Q: How does an antibody grip a largely helical surface where greasy side chains sit right beside charged ones? It has to cover the first kind without leaving the second cut off from both water and partners. The target here is a DUF4404 family protein from Alphaproteobacteria, and the binder is an antibody Fv.

Target sequence: MDRIELLAAINLLAQRLDHQPDDLHEVHFKVKELLDELRATGMPLPDDLVEFEKKLDQRVEGEPE

Starting antibody: VH: QVQLVQSGAEVKKPGASVKVSCKASGYTFSKYPVHWVRQAPGQGLEWMGYINPKFDMTKYNEKFKGKATMTSDTSASTAYMELSSLRSDDTAVYYCARSQFLLHSLDYWGQGTTVTVSS VL: DIVMTQSPSTLSASVGDRVTITCKASQSILLELAWYQQKPGKAPKLLISDASTLQSGVPSRFSGSGSGTEFTLTISSLQPDDFATYFCQQKFDKPLTFGQGTKLEIK

The two are predicted to dock like this:
Amino acid sequence: MDRIELLAAINLLAQRLDHQPDDLHEVHFKVKELLDELRATGMPLPDDLVEFEKKLDQRVEGEPE
Amino acid sequence: QVQLVQSGAEVKKPGASVKVSCKASGYTFSKYPVHWVRQAPGQGLEWMGYINPKFDMTKYNEKFKGKATMTSDTSASTAYMELSSLRSDDTAVYYCARSQFLLHSLDYWGQGTTVTVSS
Amino acid sequence: DIVMTQSPSTLSASVGDRVTITCKASQSILLELAWYQQKPGKAPKLLISDASTLQSGVPSRFSGSGSGTEFTLTISSLQPDDFATYFCQQKFDKPLTFGQGTKLEIK
Repeated sequence: MDRIELLAAINLLAQRLDHQPDDLHEVHFKVKELLDELRATGMPLPDDLVEFEKKLDQRVEGEPE
Repeated sequence: QVQLVQSGAEVKKPGASVKVSCKASGYTFSKYPVHWVRQAPGQGLEWMGYINPKFDMTKYNEKFKGKATMTSDTSASTAYMELSSLRSDDTAVYYCARSQFLLHSLDYWGQGTTVTVSS
Repeated sequence: DIVMTQSPSTLSASVGDRVTITCKASQSILLELAWYQQKPGKAPKLLISDASTLQSGVPSRFSGSGSGTEFTLTISSLQPDDFATYFCQQKFDKPLTFGQGTKLEIK
């Protein structure tokens, strides 16, 4: 996936939590995979995406599988 | 049907504050970040920052930190921007606009709010 | 900050002409560029996202191309409704930045 497609995919996963909040751990896993793909490009991550990752990690820490 | 309606024009003296509102309709307010963009008279467009109500995320252009404060009220589907310690060079039209999260094309814009700062 | 430089600053053309506006970025922004149209006293209107993706409701005579540091907006057959100021905007990095604008005047 190119950068724009990866960002769009992450946005869709974020929207999924609106409608299906019980999907938190699945969404978290998929977001982490897409972030790894973005990091592999060598381009810097957008700062709002870094902040989103932090908030998502915090939410998962509070919700055991 | 997507619509952003901003509050009316303001005339202020230097040192005052102003709070501009941006009421959204026709979509789920919390799903879309609201950006603020200014346009000084005869000038281009300058991005000030955005607020994402859903994830409680706010990003400011460093140039406007301490000048602008962006907030939102999801129950009223309204974003706000307050400008403090106004100076004559804060005279501009201030637009709100929305984007999808992470994808920062500004697809719908408010009509603009003219803020005039004069002695 | 990523500086966006548009050319020309002003362009005069006749109805039916093909016109091209150029936007250069101070560093690569990949495909993360948008184009806006602004008429006097009105808010900007999004025309093109991601360098070449035409927004819904925008006439097909508008097109965008480019990648990296150079981008173009083309109007294939200029109409009276098209005279306005056009801005490019990079969405690659914060702060989001706009070009200074190109005023398109109809002869």

A: The structures are computational predictions, and every effect is calculated from the modelled interface rather than measured. Residues are numbered sequentially along each chain, not by an antibody convention. Each step is compared with the best design so far, called the reference.

Q: The first step is light-chain E32->A, in CDR-L1. What does the glutamate do?

A: It forms a salt bridge with target R3 and rests against I4. Predicted binding is about the same without it, so the reference stays. Alanine only grazes I4, which suggests that the salt bridge brings little net benefit.

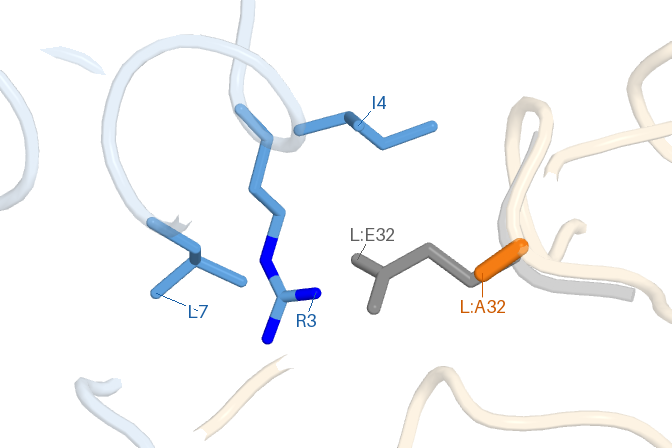
Light-chain E32->A, with the old side chain gray, the new one orange, and target R3, I4 and L7 blue. The close-ups each come from a single predicted structure, whose polar contacts are dashed; the text goes by what most predictions agree on, which may be fewer bonds.

Q: What about heavy-chain M57->N / light-chain E32->I?

A: M57, in CDR-H2, lies against target D48, E51 and K55, while E32 meets R3 and I4. The pair is predicted to weaken binding and is dropped. No reliable bound arrangement emerges. Losing methionine's long, flexible contact surface may matter, but neither change is tested alone.

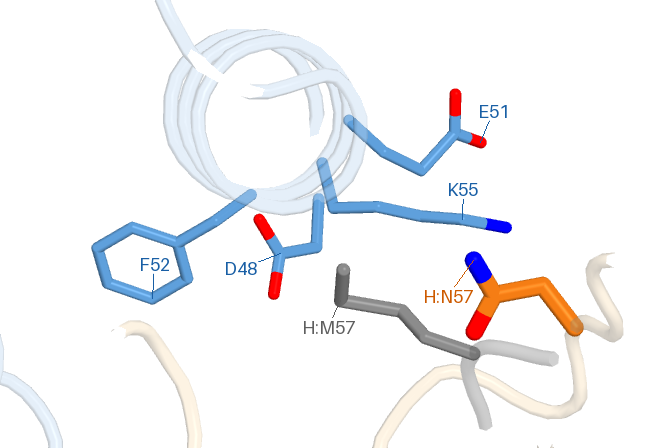
Heavy-chain M57->N beside target D48, E51, F52 and K55.

Q: How does heavy-chain T58->I fare?

A: This CDR-H2 threonine has no consistent contact with the target. The change is expected to help, and it enters the reference. Isoleucine makes no lasting contact either, so the contacts do not explain the gain.

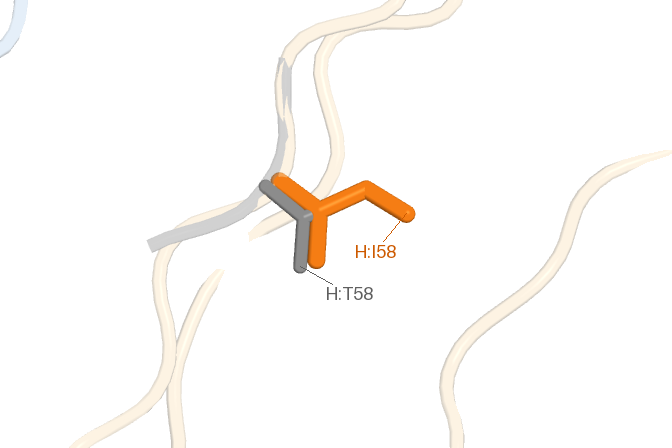
Heavy-chain T58->I, with no target residue near enough to show.

Q: Light-chain F92, in CDR-L3, sits against target R3 and M43. What happens with F92->E?

A: Binding is predicted to weaken greatly, so phenylalanine stays. The variant cannot be placed on the target with confidence. Glutamate could in principle pair with R3, but it is probably a poor substitute for a ring covering methionine and the arginine's hydrocarbon stem.

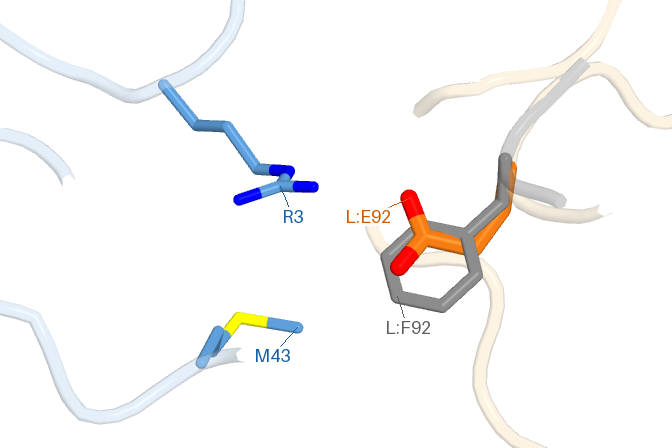
Light-chain F92->E beside target R3 and M43.

Q: And heavy-chain D56->A / light-chain F92->Y?

A: D56, in CDR-H2, just brushes target K55, and F92 covers R3 and M43. Together the changes are expected to hurt, and neither is kept. Alanine still brushes K55, while tyrosine holds R3 but loses M43. The added hydroxyl may suit that nonpolar spot poorly, though D56->A could share the blame.

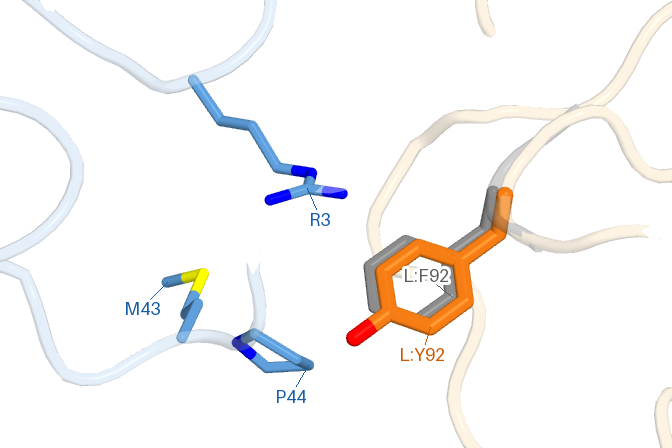
Light-chain F92->Y near target R3, M43 and P44.

Q: In the current reference, heavy-chain Q100 of CDR-H3 makes only glancing contact with target N11. What does Q100->S do?

A: It is predicted to weaken binding sharply and is set aside. There is no dependable model of this complex, and so faint an original contact does not account for so large a loss.

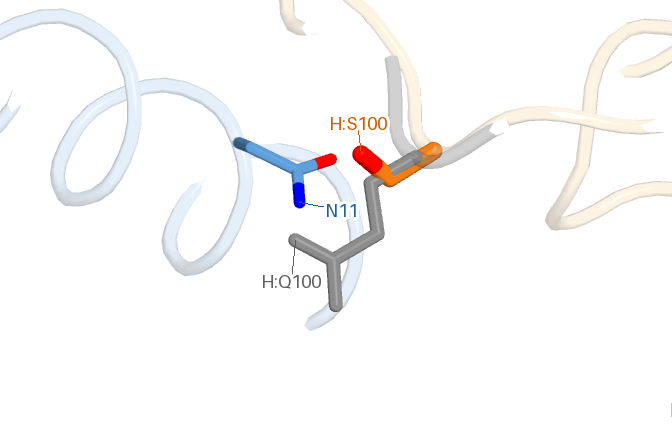
Heavy-chain Q100->S next to target N11.

Q: What if the same glutamine, at the edge of target N11, gets the change heavy-chain Q100->A?

A: Expected binding hardly moves, and the reference keeps glutamine. Alanine also skims N11. The long amide side chain therefore seems dispensable, and smaller size alone cannot explain the serine result.

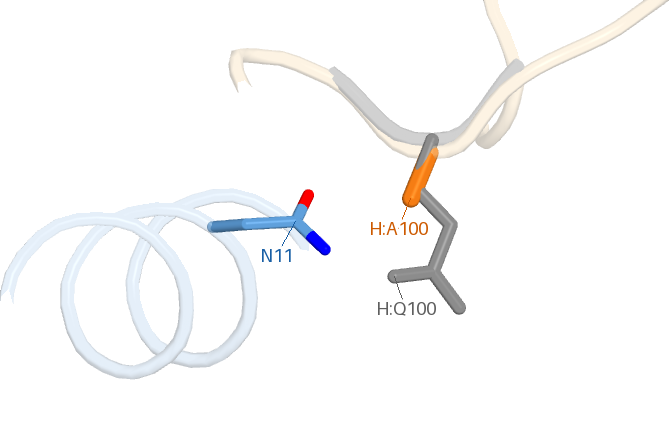
Heavy-chain Q100->A next to target N11.

Q: What comes of light-chain F92->R?

A: This replaces the ring lying on target R3 and M43. It is expected to hurt badly and is not carried forward. The bound geometry is uncertain. Repulsion from R3 is possible, but since glutamate also fares poorly, the simpler inference is that neither charge can replace the nonpolar ring.

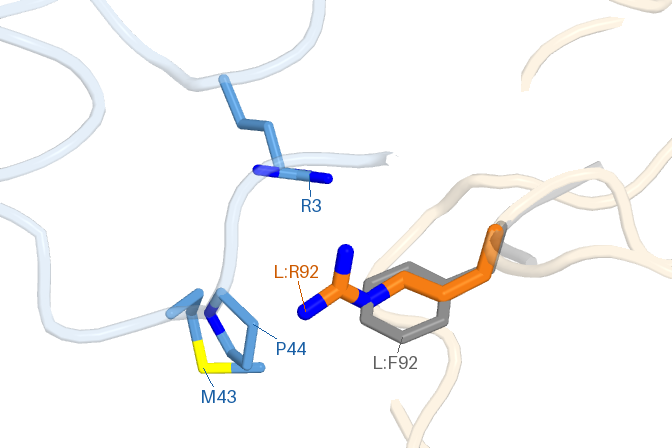
Light-chain F92->R near target R3, M43 and P44.

Q: And light-chain F92->S, with a small, neutral side chain where the ring meets target R3 and M43?

A: The prediction is weaker binding, though less severely than with either charge, and F92 remains. Serine has no stable hold on the target, and light-chain E32 also loses its packing against target I4. The ring may both supply contact and steady its neighbours.

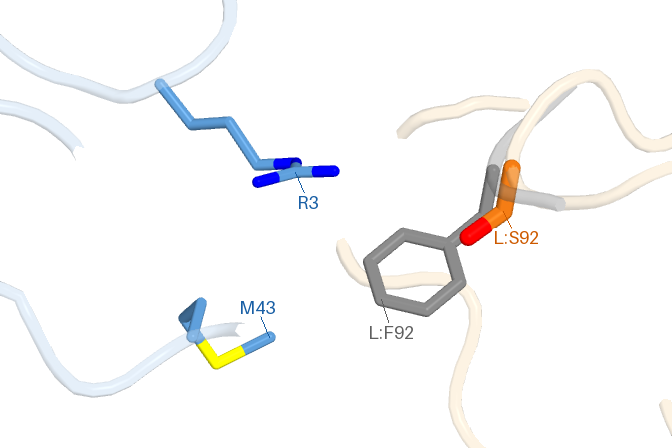
Light-chain F92->S beside target R3 and M43.

Q: Light-chain D50, in CDR-L2, rests on target I4. How does D50->W do?

A: It is predicted to weaken binding by a wide margin, so aspartate is retained. No trustworthy placement is found. Although tryptophan is generally a good partner for isoleucine, it may be too bulky here, where light-chain L31 and E32 already gather around I4.

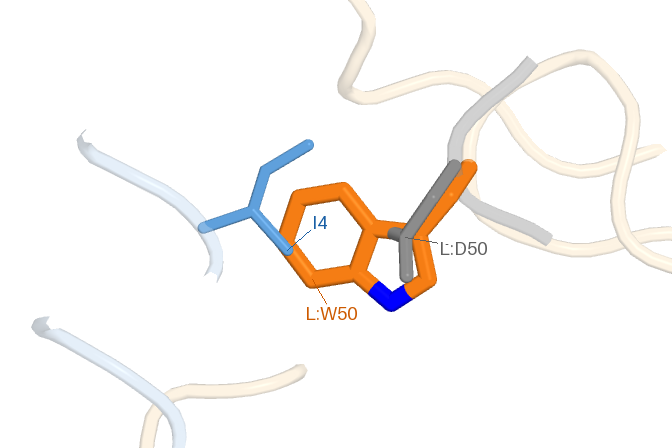
Light-chain D50->W beside target I4.

Q: Next is heavy-chain P53->A / light-chain L30->D. Where do those sit?

A: P53, in CDR-H2, has no persistent target contact, and L30, in CDR-L1, leans on target R3. This step is predicted to strengthen binding and becomes the reference. A53 still makes no regular contact, while D30 touches both R3 and M43. Elsewhere, heavy-chain F55 gains a backbone hydrogen bond to target K55, and light-chain F92 reaches target P44.

Aspartate may complement the positive R3, although no salt bridge appears, and removing proline may let CDR-H2 settle differently. The credit cannot be divided between them.

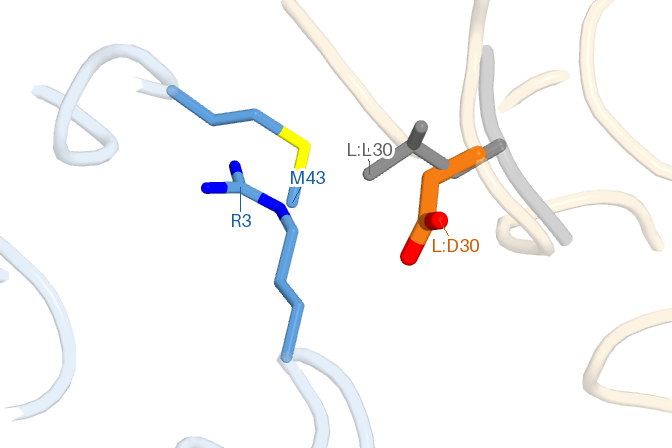
Light-chain L30->D beside target R3 and M43.

Q: What about light-chain K91->M, in CDR-L3?

A: The lysine only just reaches target I4. The change is expected to be roughly neutral and is not adopted. Methionine makes no sustained contact. Heavy-chain F101 gains a backbone hydrogen bond to target N11, but heavy-chain K59 loses its contact with target D48 and its salt bridge to E51. These shifts may offset each other.

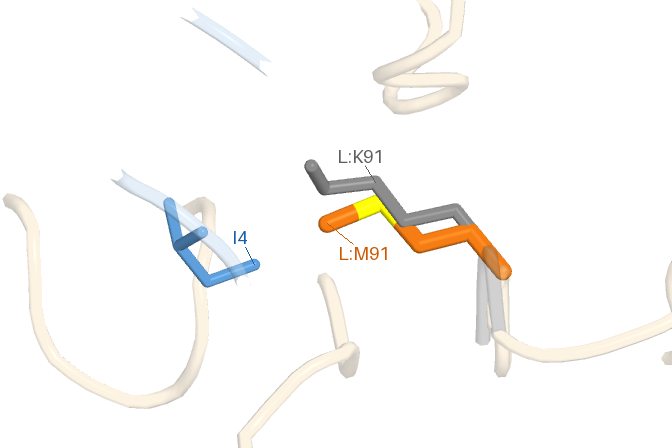
Light-chain K91->M near target I4.

Q: In this reference, heavy-chain Q100 forms a hydrogen bond with target N11. What follows from Q100->H?

A: Predicted binding stays level, and glutamine is kept. Histidine lightly touches target N11 and Q15 without the hydrogen bond, so that bond is probably not a major support.

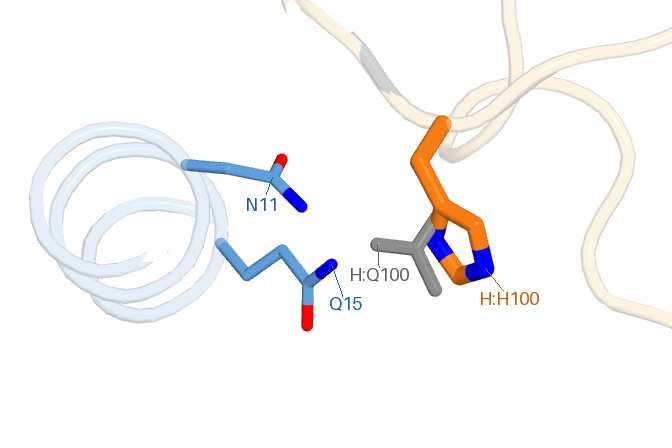
Heavy-chain Q100->H near target N11 and Q15.

Q: How about heavy-chain L102->K, also in CDR-H3?

A: The leucine nestles among target I10, D48 and L49. Lysine is expected to hurt severely, so leucine stays. The new contacts cannot be modelled reliably. Burying a charge beside I10 and L49 likely costs more than any pairing with D48 could repay.

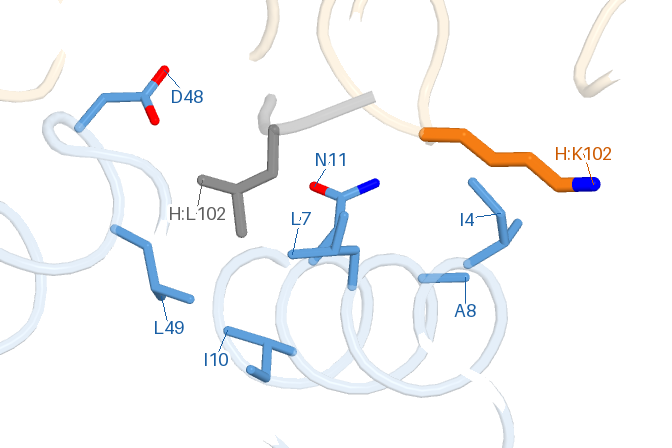
Heavy-chain L102->K laid onto the reference's pose, among target residues including I10, D48 and L49.

Q: Light-chain K94, in CDR-L3, forms salt bridges with target D47 and D48. What does K94->S do?

A: It is predicted to strengthen binding, and it joins the reference. Serine hydrogen-bonds to D47, and the heavy-chain contacts shift. Heavy-chain K31 gains a salt bridge to target D18, heavy-chain K59 settles against D47, and heavy-chain F101 gains a backbone hydrogen bond to N11. In exchange, heavy-chain Y50 loses its hydrogen bond and packing with target D48, and heavy-chain K54 loses its packing with D18.

The shorter side chain may let the antibody seat itself better overall, outweighing the lost salt bridges.

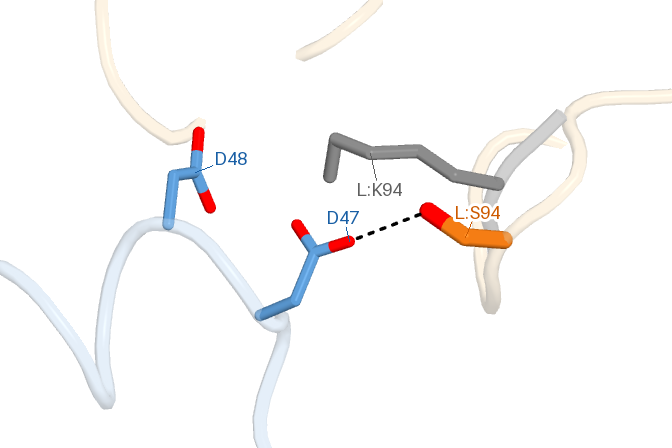
Light-chain K94->S beside target D47 and D48.

Q: Which design comes out best overall?

A: The one carrying heavy-chain P53->A / T58->I and light-chain L30->D / K94->S. It is predicted to bind far more strongly than the starting antibody, and its interface is modelled with confidence.

Final antibody: VH: QVQLVQSGAEVKKPGASVKVSCKASGYTFSKYPVHWVRQAPGQGLEWMGYINAKFDMIKYNEKFKGKATMTSDTSASTAYMELSSLRSDDTAVYYCARSQFLLHSLDYWGQGTTVTVSS VL: DIVMTQSPSTLSASVGDRVTITCKASQSIDLELAWYQQKPGKAPKLLISDASTLQSGVPSRFSGSGSGTEFTLTISSLQPDDFATYFCQQKFDSPLTFGQGTKLEIK

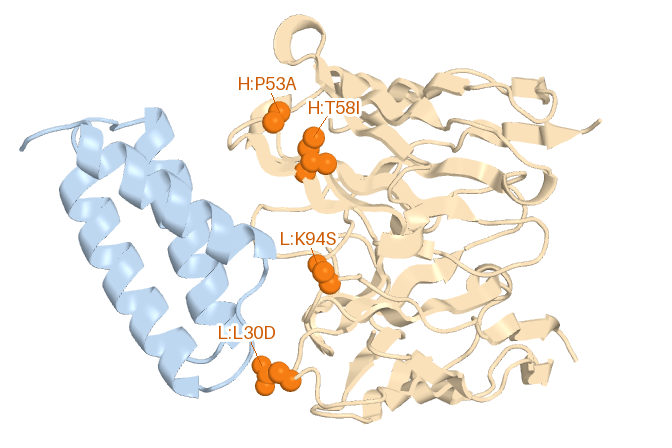
The whole final complex, with the target pale blue, the antibody pale orange, and side chains that differ from the start as orange spheres.

Q: So what does this target want from a binder?

A: The predictions favor nonpolar side chains on its nonpolar patches, most clearly heavy-chain L102 against target I10 and L49, and light-chain F92 against target R3, M43 and P44. Heavy-chain F55, M57 and F101 gather on target F52, heavy-chain L103 covers target L7 and A8, and light-chain L31 covers target I4, though none of these is tested alone.

Around that core, the favored design uses polar partners: heavy-chain K31 and K54 for target D18, heavy-chain H104 for target D48, and heavy-chain K59 for target D47. At light-chain 94, a small hydrogen-bonding serine is preferred to lysine. The predictions also favor heavy-chain I58, and heavy-chain A53 together with light-chain D30, so positions without direct contact deserve attention.

Light-chain 32 tolerates alanine, light-chain 91 methionine, and heavy-chain 100 alanine or histidine. The predictions argue against serine at heavy-chain 100, lysine at heavy-chain 102, tryptophan at light-chain 50, and charged or small polar side chains at light-chain 92.